# Editing a helical minibinder against a Streptomyces DUF6415 protein

The starting design is a 71-residue minibinder that lays two helices against a mostly helical face of its target. That target is a DUF6415 family natural product biosynthesis protein from Streptomyces, or possibly one domain of it.

Target sequence: MDSDETQIEQLLGQALAPYSDRPDAEGVARLTADLVASGQALYARLSAIPPGRRTERGRAALAEWSYFVDAGPTGRGDHASWNHARTLARILRNMLTTVGQRPSACGNCLTS

Starting binder sequence: NEEDEGLTEEEKIEKEIIFIILNIMYELYLAKIKIENILRSPEDLEENLKTLKEIIDDISAVVKEIIRKLQ

Backbone model:
């Protein structure tokens, strides 16, 4: 059941393309909506991890996601919308990495 | 939806640029957070530095667009 991760990877490829490849306004809006939906799902999964078991990357990503999703774009127009989507994508990437990283439950993984 | 009446086209463009600058300030704040994360947990140094560079490159691209609009 990793269709969400596959979709997230596709969203990241779109949102983190070179800045000058900015989609039209409708494309950015759709991308933003998809990023928010995927990010809320990952946010919920990471938030279920007790605070003491979170990595610093995970703790930072959760805080950044909560702040930026609540704030929304810092203005109007195509630049603000594109910057917002790209910011969400970078945080989403960090949350995805954190899920794959899972707290270092094995600080001495495998044999020494 | 509807901005105040009386704004010229030039004033609308200047207002839009101000909003873009505010967005850059939030990206700078996010870059500062990445620096703090690096100082707190250097284990993710390479990944955090990559993200920091991406944010700076985007800021540069937006600044170029603002300069173009003002010319």
């Amino acid at each position: 059941m990793d269709s969400d991760e596959t979709q997230i990877e596709q969203l990241l490829g779109q949102a983190l393309a070179p800045y000058s490849d900015r989609p039209d306004a409708e494309g950015v809006a759709r991308l933003t909506a998809d990023l928010v939906a995927s990010g809320q799902a990952l946010y919920a999964r990471l938030s279920a991890i007790p605070p003491g078991r979170r990595t610093e990357r995970g703790r930072a990503a959760l805080a950044e996601w909560s702040y930026f999703v609540d704030a929304g774009p810092t203005g109007r127009g195509d630049h603000a919308s594109w910057n917002h989507a790209r910011t969400l994508a970078r945080i989403l990437r960090n949350m995805l990495t954190t899920v794959g990283q899972r707290p270092s439950a094995c600080g001495n993984c495998l044999t020494s | 939806n509807e901005e105040d009446e009386g704004l010229t086209e030039e004033e609308k463009i200047e207002k839009e640029i101000i909003f873009i600058i505010l967005n850059i300030m939030y990206e700078l704040y996010l870059a500062k957070i990445k620096i703090e994360n690096i100082l707190r947990s250097p284990e993710d140094l390479e990944e955090n530095l990559k993200t920091l560079k991406e944010i700076i490159d985007d800021i540069s691209a937006v600044v170029k667009e603002i300069i173009r609009k003002l010319q």

The binder's first helix runs from the target's loop at Thr74 and Gly75, past Asn83, to Phe68, Tyr67 and Glu64. The turn between the binder's helices sits by target Glu56 and Arg57. The second helix comes back along target Arg93, Arg90 and Arg86 to reach Tyr19 and His79.

Every structure here is a prediction, and every outcome is computed from those structures, with nothing measured. Each design is made from the best one so far, the incumbent, and compared with it. Edits always refer to binder positions.

## 1. What does I55Y do in the middle of the second helix?

I55Y ranks lower than the starting design, which remains the incumbent. Binder Ile55 rests against target Arg90, and the tyrosine does too. Elsewhere, binder Arg40 now comes close to target Arg59, putting like charges together. The larger ring may shift how the binder sits, although the contact at the edited position does not itself explain the loss.

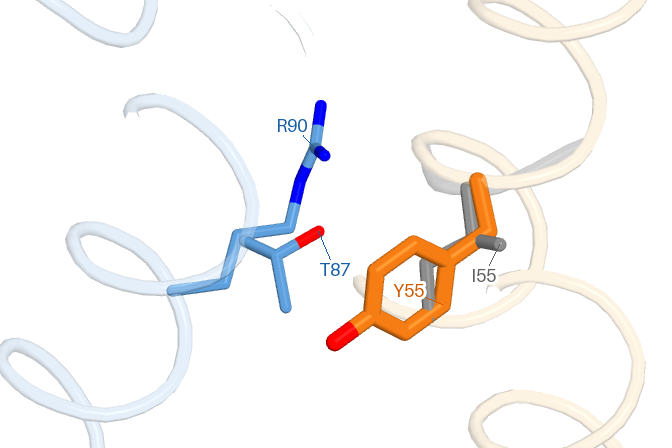
The I55Y site, with the old side chain in gray, the new one in orange, and target Thr87 and Arg90 in blue. Each close-up shows one of several predicted models, with close polar atoms joined by dashes; the description keeps to bonds found in a majority of the models.

## 2. How does E54F, from acid to aromatic, fare?

E54F is predicted to be strongly deleterious and is dropped. Glu54, on the binder's second helix, forms a salt bridge with target Arg93. Phenylalanine has no charge to offer that arginine, and the edited binder cannot be placed on the target with confidence. The lost charge pair is a likely cause, though there are no reliable new contacts to inspect.

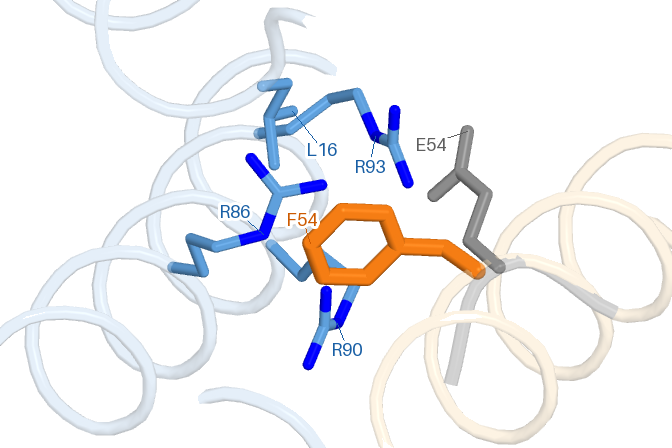
E54F laid onto the earlier design's pose, with target Leu16, Arg86, Arg90 and Arg93.

## 3. What comes of the smaller, polar side chain in V62S?

This design ranks lower, so the valine stays. Binder Val62, late in the second helix, lies against Tyr19 in a target loop. With serine, the binder's placement becomes uncertain. Serine offers less nonpolar surface to an aromatic ring, which plausibly accounts for the drop.

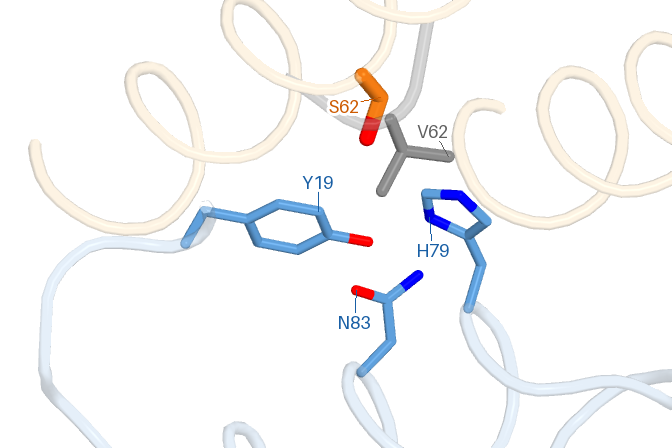
V62S with target Tyr19, His79 and Asn83.

## 4. What happens with N23H/R40N on the first helix?

The pair is predicted to be deleterious, and neither edit is kept. Binder Asn23 sits against target Asn83 and hydrogen bonds to it, while binder Arg40 only grazes target Glu56. The variant has no dependable pose. A bulkier histidine may fit poorly where the asparagine's amide sat, but its effect cannot be separated from that of R40N.

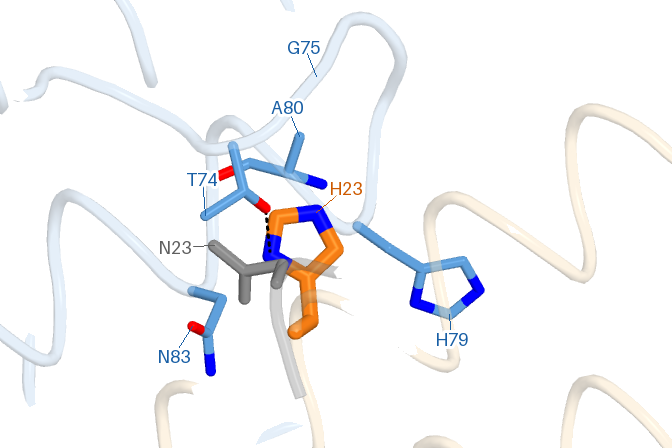
N23H among target Thr74, Gly75, His79, Ala80 and Asn83.

## 5. What does removing a side chain with E47G change?

E47G ranks about level with the incumbent and is not carried forward. Binder Glu47, near the start of the second helix, lies against target Arg57 in a salt bridge. Glycine makes no lasting contact, but binder Glu43 now meets target Glu56, and binder Glu54 leans on target Arg90. These gains may compensate, or a bridge at this end of the interface may simply contribute little.

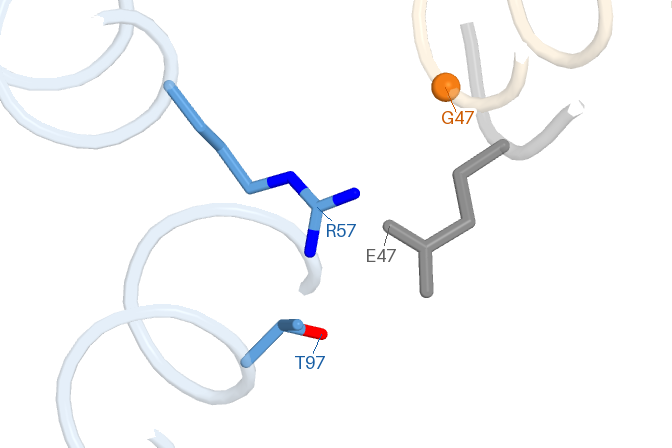
E47G with target Arg57 and Thr97.

## 6. How does the more hydrophobic S60I compare?

S60I is predicted to be neutral, leaving the incumbent in place. Neither serine nor isoleucine at this second-helix position keeps up a contact with the target, which fits the result. Binder Asn23 does lose its packing and hydrogen bond with target Asn83, so that interaction appears dispensable in this design.

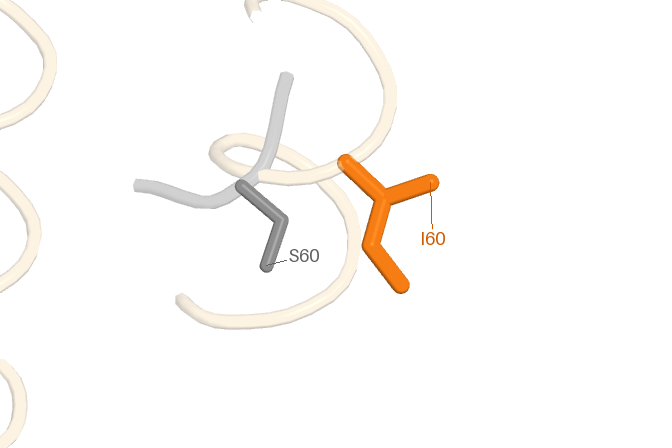
The S60I site, with no target residue near enough to be drawn.

## 7. What does F19D/A61Q, an edit on each helix, do?

F19D/A61Q ranks higher and becomes the incumbent. On the first helix, binder Phe19 lies against target Gly75, whereas the aspartate has no consistent contact in this design. On the second, binder Gln61 meets target Tyr19 just as the alanine does.

The contacts do not explain the gain. Aspartate may suit a partly exposed position better than a large hydrophobic ring, or glutamine may cover more of the tyrosine. Neither edit can take the credit alone.

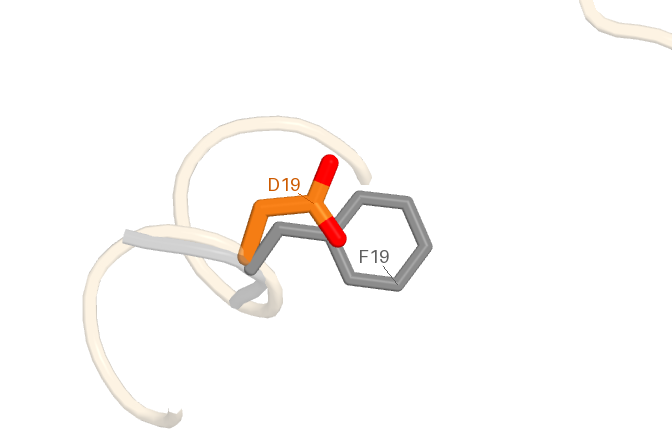
F19D, with the old binder laid onto the new pose and no target residue close enough to be drawn.

## 8. What follows when L30E adds a charge to the first helix?

L30E is predicted to be beneficial and is carried forward. Binder Leu30 nestles against target Phe68 and Thr87. Glutamate preserves that packing while adding a hydrogen bond to Thr87 and a salt bridge with target Arg90. The site seems to suit a side chain with a nonpolar stem and a charged tip.

Nearby, binder Tyr26 settles against target His84 and Thr87 and hydrogen bonds to the histidine. Binder Lys50 no longer sits close to the like charge of target Arg93, while binder Glu54 gives up a salt bridge with Arg90. The gain may reflect this whole rearrangement.

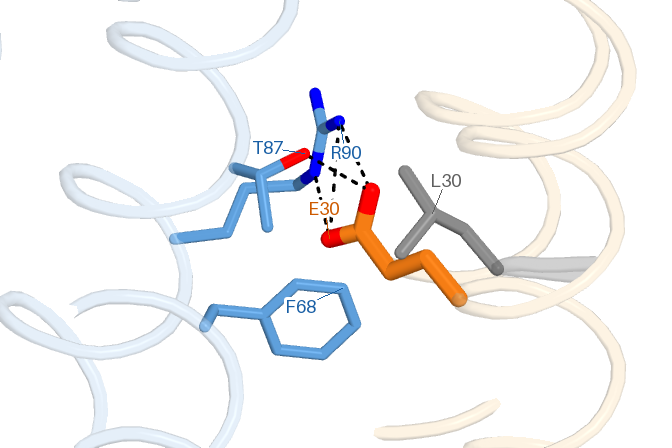
L30E beside target Phe68, Thr87 and Arg90.

## 9. How does the charge reversal E54K rank?

It ranks far lower, and the incumbent keeps its glutamate. The salt bridge from binder Glu54 to target Arg93 cannot form with lysine, and no trustworthy pose emerges. Repulsion from the target's arginines could contribute. However, uncharged phenylalanine also ranks far lower here, so losing the acid is the simplest explanation for both.

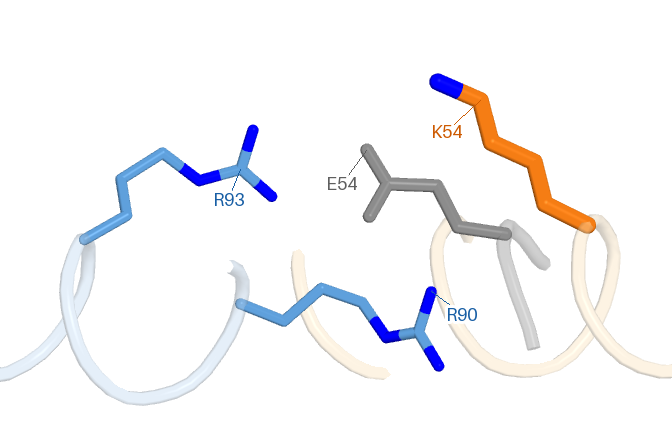
E54K with target Arg90 and Arg93.

## 10. What does E27L, from acid to aliphatic, do?

With E27L the design ranks higher and takes over as incumbent. Before the edit, Glu27 on the binder's first helix touches target Asn83 and forms a salt bridge with target Arg90. Leucine keeps the Asn83 contact without the bridge, and binder Val62 comes away from target Tyr19.

No new contact accounts for the improvement. One possibility is that binder Glu30 and Asp58 already satisfy Arg90, so removing a neighboring acid eases the crowding of negative charge. Leucine is also a good helix former and cheaper to bury.

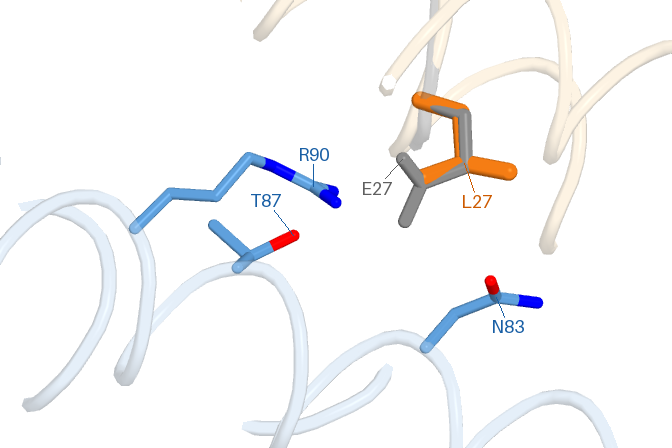
E27L with target Asn83, Thr87 and Arg90.

## 11. What is the effect of D58K on the second helix?

D58K is predicted to be strongly deleterious and is set aside. Binder Asp58 lies against target Tyr19 and forms salt bridges with target Arg86 and Arg90. With lysine there, the prediction cannot settle on a placement. The likely reason is that a positive charge now faces arginines that the aspartate attracted.

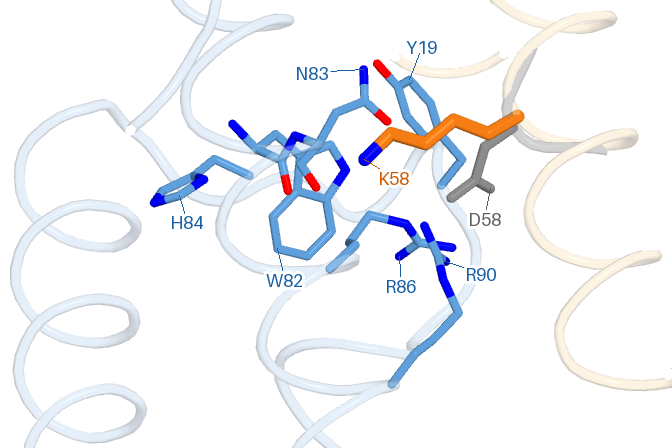
D58K laid onto the earlier design's pose, with target residues including Tyr19, Arg86 and Arg90.

## 12. Where does I33V/E65P land?

I33V/E65P ranks about the same as the incumbent, which stays. On the first helix, binder Ile33 touches target Glu64 and Phe68, while the shorter valine reaches only Glu64. On the second, binder Glu65 rests on target His79, a contact that proline does not maintain.

Both lost contacts appear to be minor. Proline usually disrupts a helix, but this one lies near the end of the chain, where fraying may cost little.

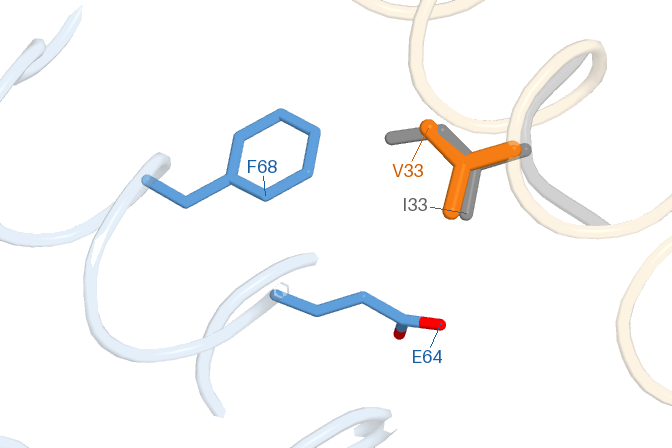
I33V beside target Glu64 and Phe68.

## 13. How does the combination L27T/D58M fare?

This design ranks far lower, and both edits are discarded. In the incumbent, binder Leu27 meets target Asn83, and binder Asp58 touches target Tyr19 while pairing with Arg86 and Arg90. The variant's pose is too uncertain to read.

Methionine cannot form those salt bridges, and the result agrees with D58K in suggesting a need for the acid. Threonine is a poorer helix former than leucine, though, and may share the blame.

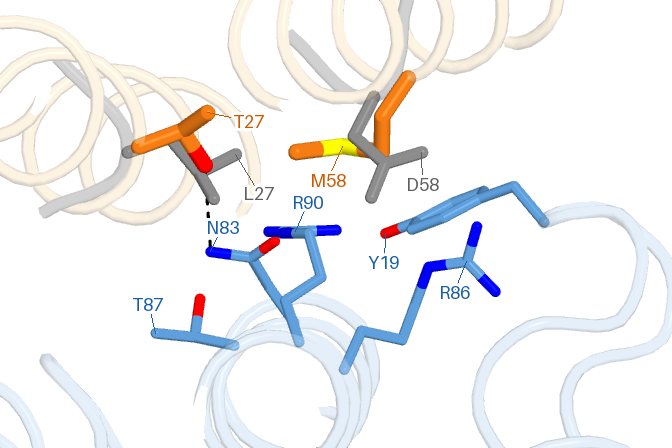
L27T/D58M with target Tyr19, Asn83, Arg86, Thr87 and Arg90.

## 14. What does swapping isomers with I20L do?

I20L is predicted to be beneficial, making this design the incumbent. Both side chains at this first-helix position lie against target His79, and binder Leu22 now also reaches target Gly75. Leucine branches farther from the backbone than isoleucine and generally fits helices better. It may let this stretch sit more snugly against the target's loop.

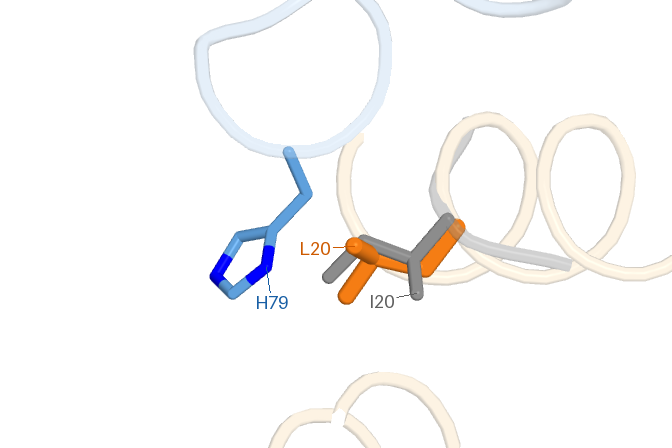
I20L next to target His79.

## 15. What happens with R40V at the end of the first helix?

The edit is predicted to be neutral, so the arginine is retained. In the incumbent, binder Arg40 lies along target Glu56 and forms a salt bridge with it, but also sits near the positive charge of target Arg59. Valine still touches Glu56 while shedding both the attraction and the repulsion, which may roughly cancel.

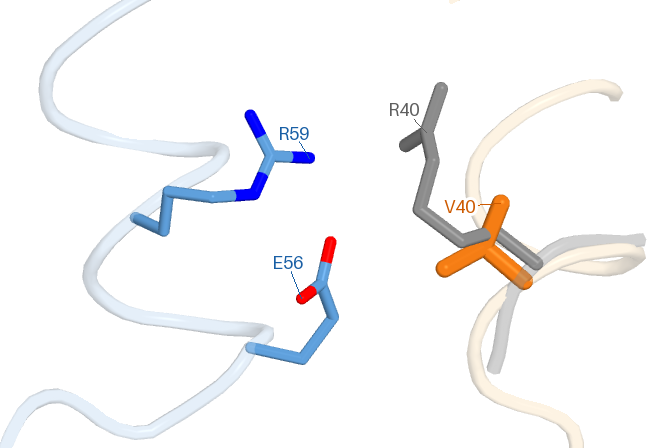
R40V with target Glu56 and Arg59.

## 16. How does N23E/E54A, adding one acid and removing another, rank?

N23E/E54A ranks far lower, and the incumbent stands. Binder Asn23 touches target Ala80 and hydrogen bonds to Asn83. Glutamate keeps those contacts, adds packing against target Thr74 and His79, and hydrogen bonds to Thr74. Meanwhile, binder Asp19, which by now engages the target's loop, loses its contacts with Gly75 and Arg76, including a hydrogen bond to the Arg76 backbone.

On the second helix, binder Ala54 lacks the bridge to target Arg93 and merely brushes Arg90. That loss fits the other results at position 54, although the disturbance at the loop may also matter.

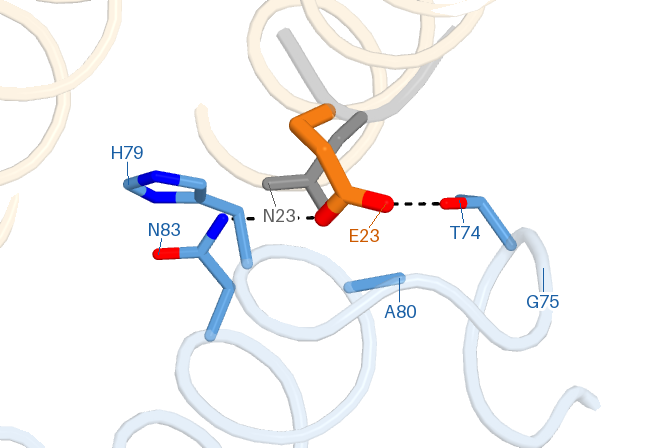
N23E among target Thr74, Gly75, His79, Ala80 and Asn83.

## What this target wants from a binder

The best design overall is design 14, which carries F19D/I20L/E27L/L30E/A61Q. It ranks far higher than the start, and its interface is predicted with confidence.

Final binder sequence: NEEDEGLTEEEKIEKEIIDLILNIMYLLYEAKIKIENILRSPEDLEENLKTLKEIIDDISQVVKEIIRKLQ

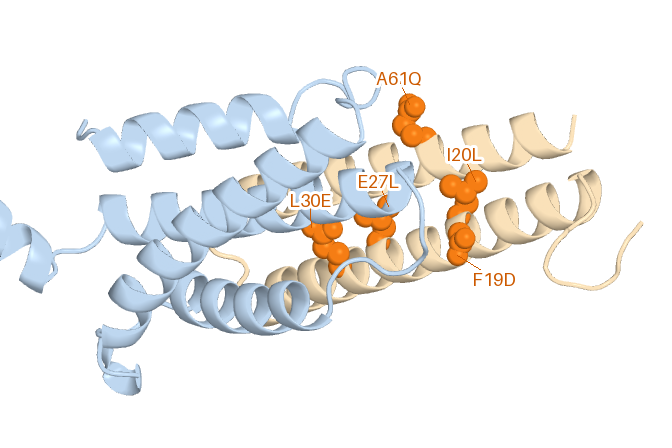
The final complex, with the target in pale blue, the binder in pale orange, and side chains that differ from the start as orange spheres.

Above all, the predictions favor well-placed acids facing the target's row of arginines. Binder Glu54 pairs with target Arg93, and binder Asp58 with Arg86 and Arg90. Binder Glu30 also reaches Arg90 while lying against target Phe68 and Thr87. More acid is not always better, since leucine outranks a salt-bridging glutamate at binder position 27 once Glu30 is present.

Along the first helix, the favored design places Leu20 against target His79 and Leu27 against Asn83. Binder Tyr26, which is never edited, spreads its ring across target Phe68, Pro73, Thr74, His84 and Thr87. Binder Asp19 and Gln61 are favored as a pair, with the aspartate bridging to target Arg76 in the final structure and the glutamine resting on Tyr19. At binder position 62, valine is preferred to serine, at least in the starting design.

Binder positions 33, 40, 47, 60 and 65 look more forgiving, as each changes in a design of about equal rank. Replacing binder Asn23 calls for caution, though it is only tested alongside other edits. The clearest thing to avoid is removing the acid at binder position 54 or 58, because every design that does so ranks far lower in the predictions.